A minibinder against a bacterial DUF695 domain-containing protein

The binder covers an exposed β-strand on its target, a bacterial DUF695 domain-containing protein, along with the loops and short helical stretch beside it. This surface combines open backbone groups, a patch of valines and aromatic rings, and scattered charged side chains.

Target sequence: MLGKLFGKKKGEGLKENEVRVVLPEESYTLIEYKQDDLPCIAAVNSGLLGFEHKDVFRWHLSVIIDFEELIDNGMPSEEERAIVDPFCDQLDQEIKAGGNALFLVRETWNKTRRLVWMVYDPEIAHQHLQYIIEHHRHPRPFDYRMEEDTDWEQPEWYLSAIKT

Starting binder, 78 residues: KRYHFEAEHPRTGTLIAVEVDADDDEVIEALIEELIRLYEEMLEAEDEEEAEEAFREMLEVALRLAAEVAEEEEEEEQ

Predicted structure:
């Protein structure tokens, strides 16, 4: 028994309070391109192509993480990915908790990992990121930026690139 | 009073599921009642545009409700 935090129990096992907003299943389309003559590899959530409630998620959140150990062309070594990827996976789950965010893209370019979500309540995400920073719960330096983007102008570049 | 509510959007698969003991919290009860009211509006809607607007409002209410329930649990732990 996993104590009080039960994430996978069927309905009977949800005796505690729970409000779930479960968004459509994520799927990923890879795109590869050059930016400043360096490779950029991005995994874009193609599940958003059919999502019709975009105007609920009006805030563009980007997190940029600095890699420490690199191989050629600004890409992380296998050892660096073993450190950074689990942090990215955990952060993604935490930012999406309660249905507060939609994952858009994970990019690797020029010594950085960039993660982007569209967010409902920016204060929830902001407070969580500040908690991570204040308690040093990150293996690498990172910055983040939160901007209102009601018309989804920033995601459009990625979504149009994978459409077809 | 304990509330059980579930709604799923037929085209997008967006699911709203509530399993909450409001425990005399007036804010939580009001949000749940609004969610139920919006669901009834969606089912009674005259056209698809009205039904979609009602579901969009349900989603916003559910997200706010999720935040309120999470705050309650954090306070009870400390």
């Amino acid at each position: 028994m996993l104590g009080k935090l039960f994430g996978k129990k069927k309905g009977e096992g949800l005796k505690e309070n729970e409000v779930r907003v479960v968004l459509p299943e994520e799927s990923y389309t890879l795109i590869e391109y050059k930016q400043d003559d360096l490779p950029c590899i991005a995994a874009v959530n193609s599940g958003l192509l059919g999502f019709e409630h975009k105007d609920v998620f009006r805030w563009h959140l980007s997190v940029i993480i600095d890699f420490e150990e690199l191989i050629d062309n600004g890409m992380p070594s296998e050892e660096e990915r073993a450190i950074v990827d689990p942090f990215c996976d955990q952060l993604d789950q935490e930012i999406k908790a309660g249905g507060n965010a939609l994952f858009l893209v994970r990019e690797t370019w020029n010594k950085t990992r960039r993660l982007v979500w569209m967010v409902y309540d920016p204060e929830i995400a902001h407070q969580h990121l500040q908690y991570i920073i204040e308690h040093h719960r990150h293996p690498r330096p990172f910055d983040y930026r939160m901007e209102e983007d009601t018309d989804w102008e920033q995601p459009e570049w990625y979504l149009s690139a994978i459409k077809t | 009073k304990r509330y059980h509510f579930e709604a799923e959007h037929p085209r997008t698969g967006t699911l709203i599921a509530v399993e909450v003991d409001a425990d005399d919290d007036e804010v939580i009860e009001a949000l749940i009642e609004e969610l139920i009211r919006l669901y009834e509006e969606m089912l009674e809607a005259e056209d698809e545009e009205e039904a979609e607007e009602a579901f969009r409002e349900m989603l916003e209410v559910a997200l706010r409700l999720a935040a309120e329930v999470a705050e309650e649990e954090e306070e009870e732990e400390q």

In the starting model, the binder's second strand pairs with the target strand, binder L15, A17 and E19 making backbone hydrogen bonds to target V22, R20 and E18. The binder's second helix lies across the neighboring side chains. All structures here are predictions, and each verdict on binding is computed from them rather than measured. Each candidate is an edit of the running best, which at first is the starting binder.

1. E19L replaces a glutamate in the binder's second strand whose backbone pairs with target E18. This edit is predicted to have a neutral influence on binding, and it is not kept. The leucine retains the pairing, extends it to target N17 and rests against target L14 and E16, while binder R2 trades a hydrogen bond to the backbone of target E16 for a salt bridge. The added contacts bring no evident gain.

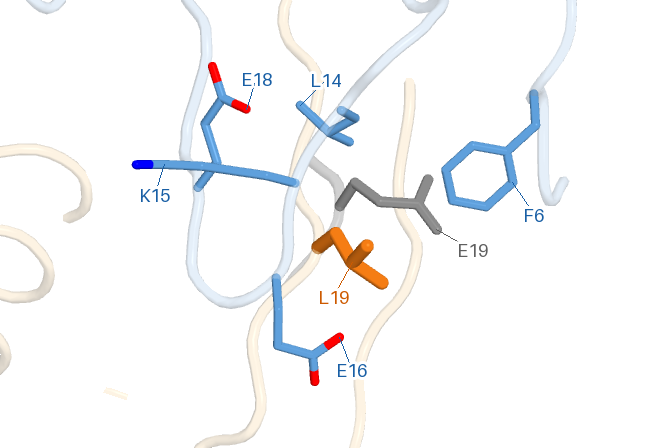
E19L with target F6, L14, K15, E16 and E18, showing the old side chain in gray, the new one in orange and target residues in blue. Here and below, any dashes link polar atoms that lie close in one sampled model; the description keeps to bonds found in a majority of the models.

2. G13M adds a side chain at a binder loop position that only grazes target V22. The binder with G13M is expected to match the running best, which stays as it is. Methionine makes hardly more contact with V22 than glycine does, so its hydrophobic surface probably goes unused.

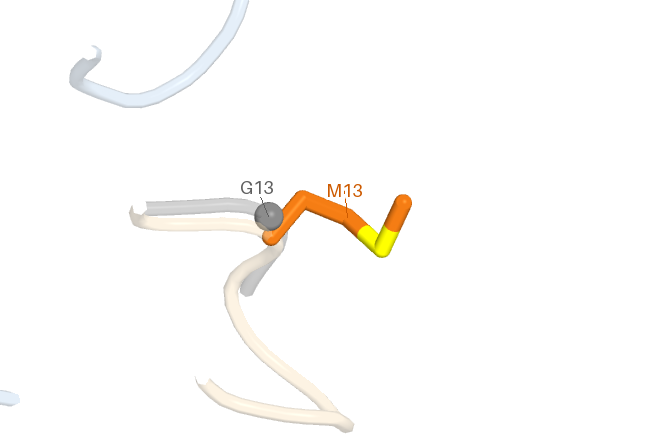
G13M in close-up, with no target residue near enough to be drawn.

3. L15K puts a charge in the binder's second strand, where leucine lies against target V22 and pairs with its backbone. Applied to this binder, the edit is predicted to be neutral and is not carried forward. Lysine preserves both interactions, and binder L59 picks up a contact with target V21. The hydrocarbon stem of lysine can apparently stand in for leucine here.

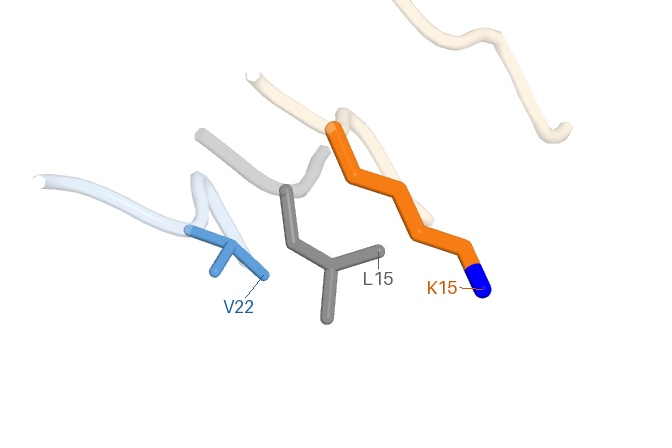
L15K beside target V22.

4. V18R changes a valine of the same binder strand that sits against target V19. The variant's predicted affinity falls sharply, and it is discarded. The model cannot place this binder reliably, so its contacts are unknown. A likely explanation is that a long, charged side chain fits poorly into a close hydrophobic contact beside the paired strands.

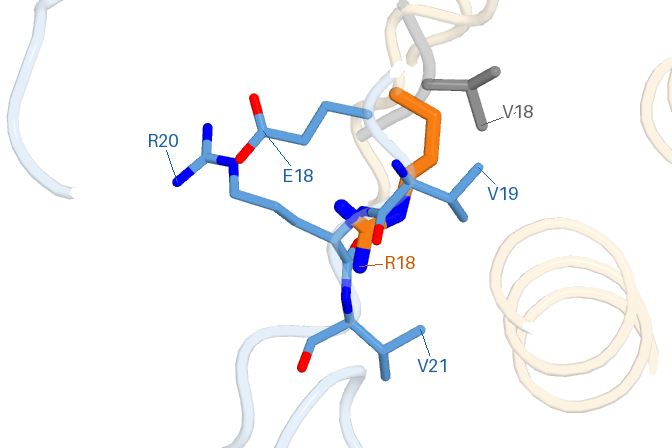
V18R laid onto the earlier design's pose, with target E18, V19, R20 and V21.

5. L63A shortens a side chain on the binder's second helix that nestles among target V21, F57, G99 and Y120. In the prediction, this edit strongly disfavors binding, and leucine stays. No dependable bound arrangement emerges. Alanine's methyl group probably leaves this largely hydrophobic pocket empty, depriving the helix of an anchor.

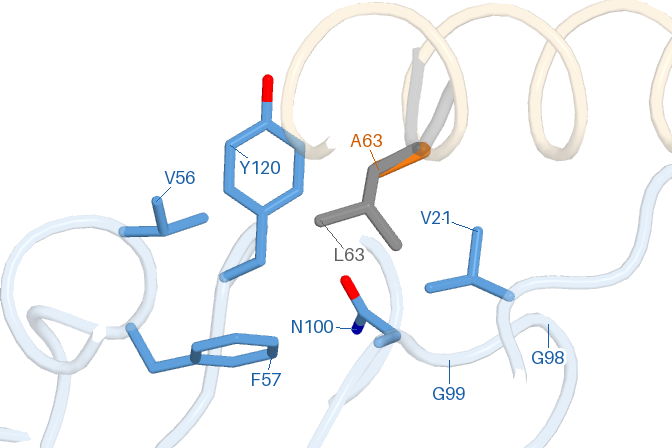
L63A superimposed on the earlier design's pose, near target V21, F57, G99 and Y120.

6. A66M lengthens a residue about one turn further along the binder helix, where alanine meets target V19. The binder with A66M is predicted to underperform the running best and is set aside. Its position on the target is uncertain. The helix may approach the target strand too closely here to leave room for methionine, even though the chemistry is compatible.

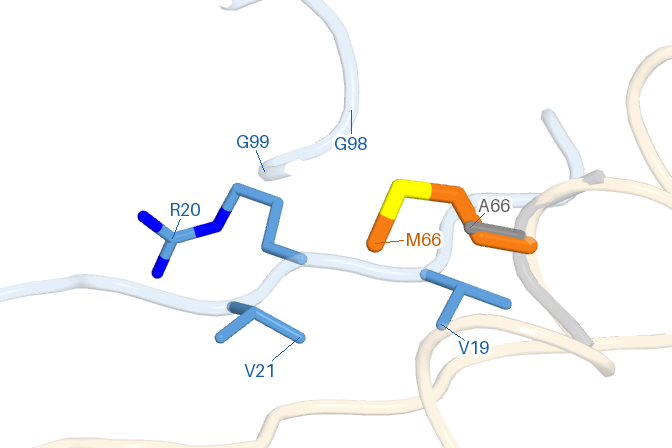
A66M with target V19, R20, V21, G98 and G99.

7. E73M replaces a glutamate toward the end of the binder's second helix that just brushes target N17. The edit is predicted to be neutral for binding, leaving the running best unchanged. Methionine is just as marginal a neighbor of N17, which suggests there is little at this rim for a hydrophobic side chain to cover.

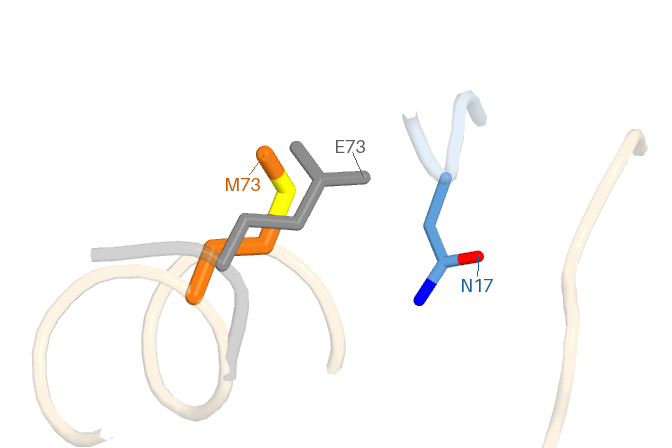
E73M near target N17.

8. L59V alters a binder helix residue that leans on target H53 and V56. The variant's computed affinity drops steeply, and the edit is dropped. The model gives no trustworthy placement for it. Valine is shorter than leucine and branches next to the backbone, so it may both fall short of the target and sit less comfortably in a helix.

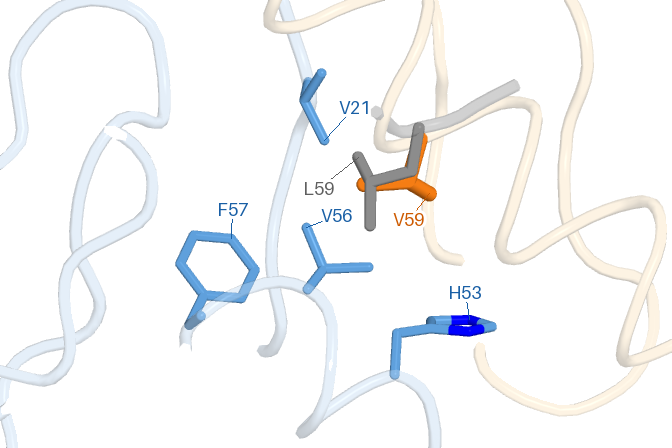
L59V among target V21, H53, V56 and F57.

9. E19R reverses the charge at the binder strand position that pairs with target E18. The edit has a neutral influence on modelled binding and is not adopted. Arginine pairs with target N17 and E18 through its backbone, lies along target L14 and E16, and hydrogen bonds to the L14 backbone. Binder R2 loses its bond to the target E16 backbone, and binder D21 ends up near that residue's like charge. These changes may cancel, or the extra contacts may simply be worth little, as with leucine.

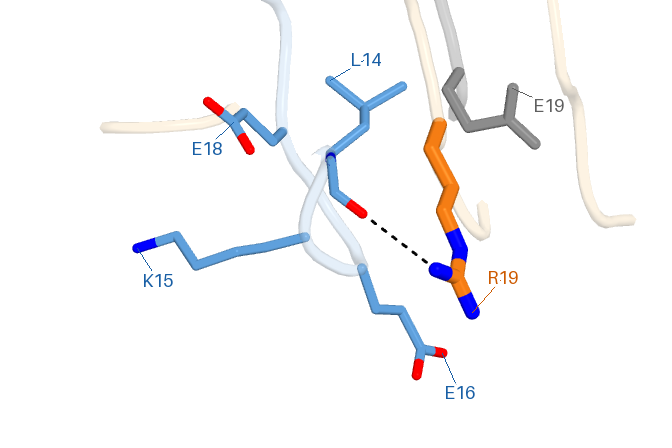
E19R alongside target L14, K15, E16 and E18.

10. T12Q lengthens a polar residue in the binder loop, where threonine scarcely reaches target H53. The binder with T12Q is predicted to outbind the running best and takes its place. Glutamine hydrogen bonds to the backbone of target G50 and settles against target F51 and E52. Its greater reach probably lets the amide engage a target loop that threonine cannot.

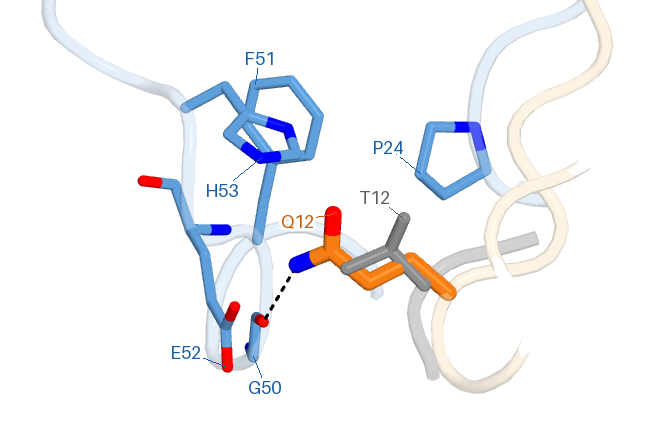
T12Q with target P24, G50, F51, E52 and H53.

11. L63N, made on the binder that now carries T12Q, puts an amide where leucine contacts target V21, F57, G99 and Y120. The edit is predicted to be highly detrimental to binding and is rejected. The complex is too uncertain for contacts to be read. Asparagine is not much smaller than leucine, but burying its polar group among mostly nonpolar neighbors is likely to be costly.

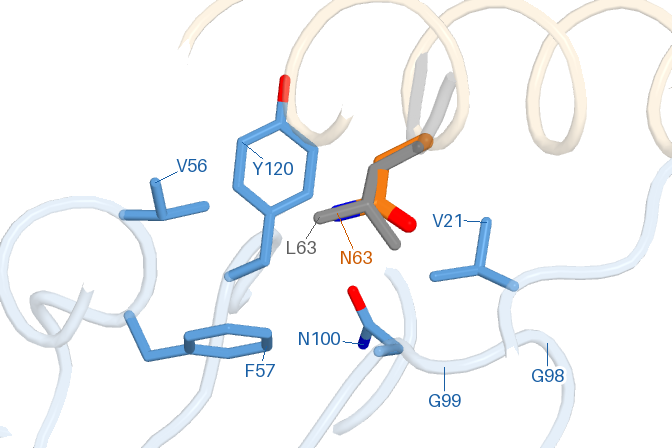
L63N overlaid on the earlier design's pose, with target V21, F57, G99 and Y120.

12. L63T replaces the same binder leucine, in the pocket around target V21 and F57, with threonine. Predicted affinity decreases greatly, so leucine is again retained. This variant also lacks a reliable docked position. Together with alanine and asparagine, it suggests that the pocket needs more hydrophobic bulk than a small or polar residue supplies.

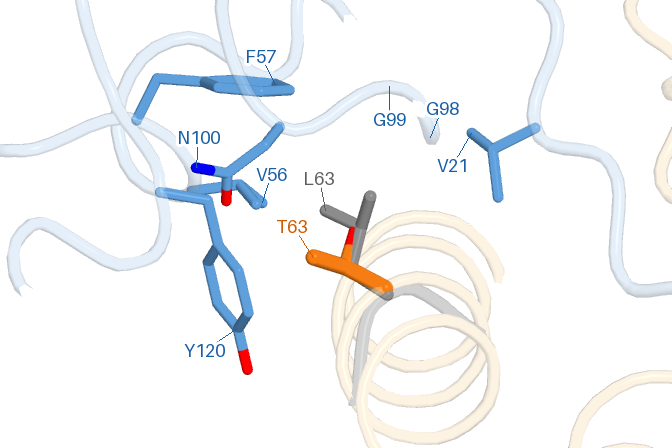
T12Q-bearing binder with the L63T edit laid onto the earlier design's pose, beside target V21, F57, G99 and Y120.

13. E19M puts a flexible, nonpolar side chain on the binder strand residue paired with target E18. This edit is predicted to disfavor binding and is not kept. Methionine touches target L14 and E16 and pairs with target N17 and E18, and binder R2 again swaps its backbone bond for a salt bridge with target E16. These contacts closely resemble those of the neutral E19L, tried before T12Q was present, and they do not explain the decline.

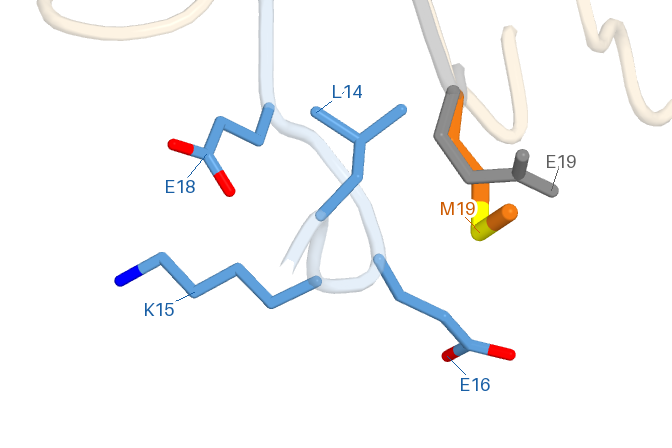
E19M next to target L14, K15, E16 and E18.

14. E52V replaces a glutamate on the binder's second helix that lies close to a target glutamate, coincidentally also E52. The binder with E52V outbinds the running best in the prediction, and the edit joins T12Q. Valine only skims target E52 and H53. Binder H9 gains a hydrogen bond to target H53, while binder F55 loses its contact there. Since valine itself touches so little, relief of charge repulsion is a plausible cause, perhaps helped by the new hydrogen bond.

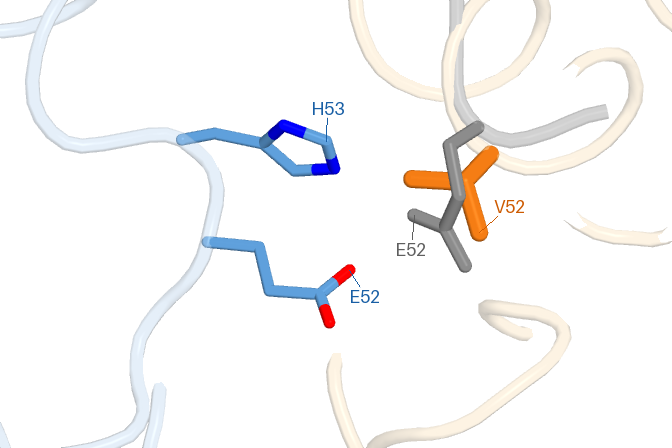
The binder's E52V edit with target E52 and H53.

15. D21R reverses a charge in the binder's second strand, at a residue whose backbone hydrogen bonds to target N17. Applied to this binder, it is predicted to be neutral, and aspartate remains. The bond survives, although binder V20 loses contact with target N17 and binder R2 loses its bond to the target E16 backbone. A position that works through its backbone may be fairly indifferent to side-chain charge.

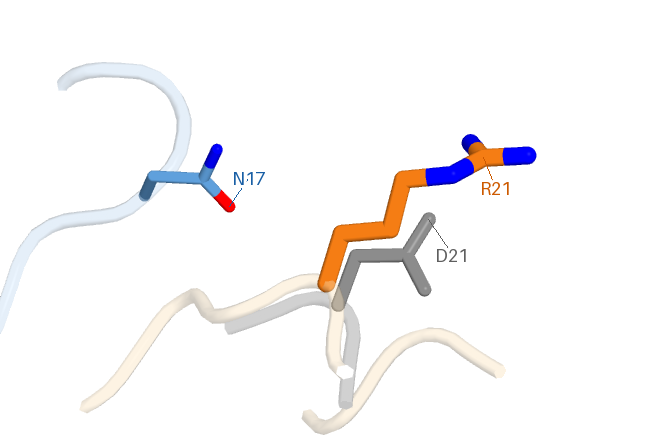
D21R beside target N17.

16. R11H changes the binder loop arginine that forms a salt bridge with target E52. The variant's expected affinity is maintained, and the running best keeps arginine. Histidine hydrogen bonds to the same glutamate, and binder H9 comes to rest against target H53. One polar interaction seems able to substitute for the other.

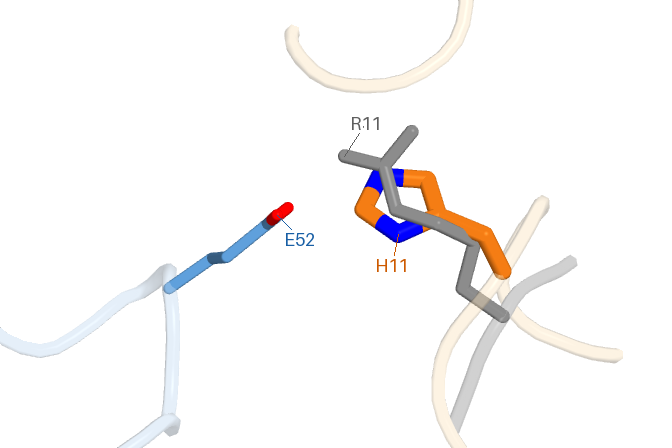
R11H with target E52.

17. E73R places a long, positive side chain at the binder helix position that has only glancing contact with target N17. The edit is computed to have a neutral influence on binding and is left out. Arginine reaches the N17 backbone with a hydrogen bond, and binder L59 gains contact with target V21. A bond at the rim probably earns little, because water competes for the same groups.

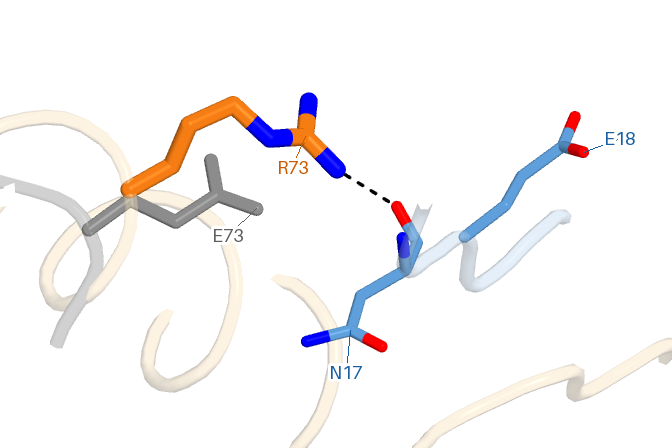
E73R near target N17 and E18.

18. L63F introduces an aromatic ring where the binder leucine meets target V21, F57, G99 and Y120. The binder with L63F is predicted to outbind the running best, and the edit is kept. Phenylalanine touches the same residues. Nearby, binder L59 shifts from target V56 to V21, binder E60 also loses contact with V56, and binder H9 adds a hydrogen bond to target E52. The larger ring probably fills the pocket more completely and suits its aromatic lining, consistent with the losses from smaller or polar residues.

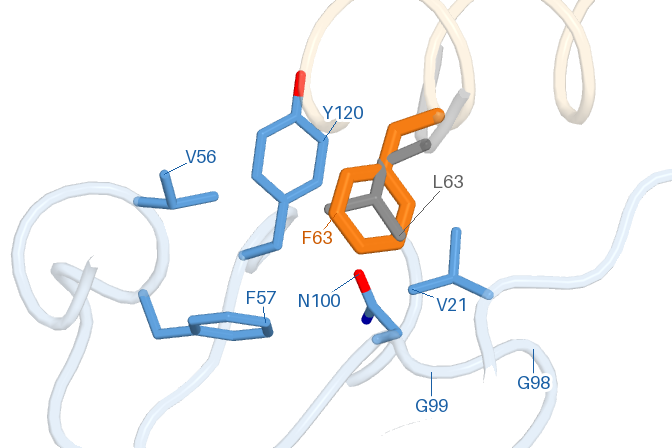
L63F among target V21, V56, F57, G99 and Y120.

The best design overall carries T12Q, E52V and L63F. It is predicted to bind far better than the starting binder, and its interface is modelled with confidence.

Final binder: KRYHFEAEHPRQGTLIAVEVDADDDEVIEALIEELIRLYEEMLEAEDEEEAVEAFREMLEVAFRLAAEVAEEEEEEEQ

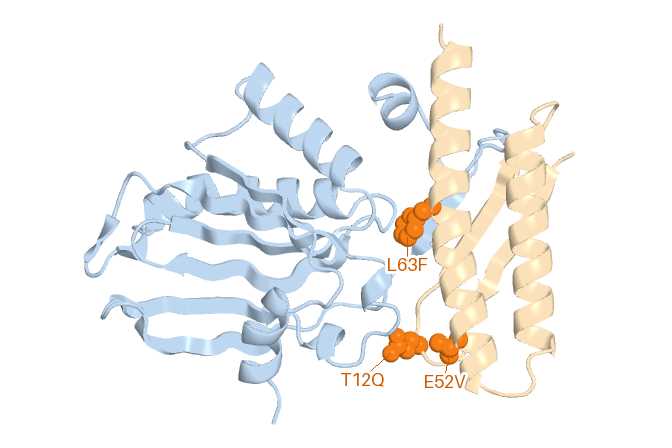
The whole final complex, with the target in pale blue, the binder in pale orange and the side chains that differ from the start as orange spheres.

Against this target, the predictions favor a paired strand with a closely fitted hydrophobic center beside it. Binder position 63 needs a large nonpolar side chain for the pocket of target V21, F57, G99 and Y120, with phenylalanine the best of those tried. Around it, the models prefer leucine at binder 59, against target V21 and H53, and valine at binder 18 and alanine at 66, both against target V19. The changes to avoid are small or polar residues at 63, a shorter branched one at 59, a long charged one at 18 and added bulk at 66.

Near the target loop from G50 to H53, the predictions favor polar partners and no competing negative charge. Glutamine at binder 12 reaches the loop's backbone, arginine or histidine at binder 11 engages target E52, and uncharged valine is preferred to glutamate at binder 52. Binder positions 15, 17, 19 and 21 hold the target strand and the residue before it through backbone bonds, and those edited tolerate quite different side chains, although methionine at 19 is disfavored. Extra contacts from binder 19 or 73 bring no predicted gain.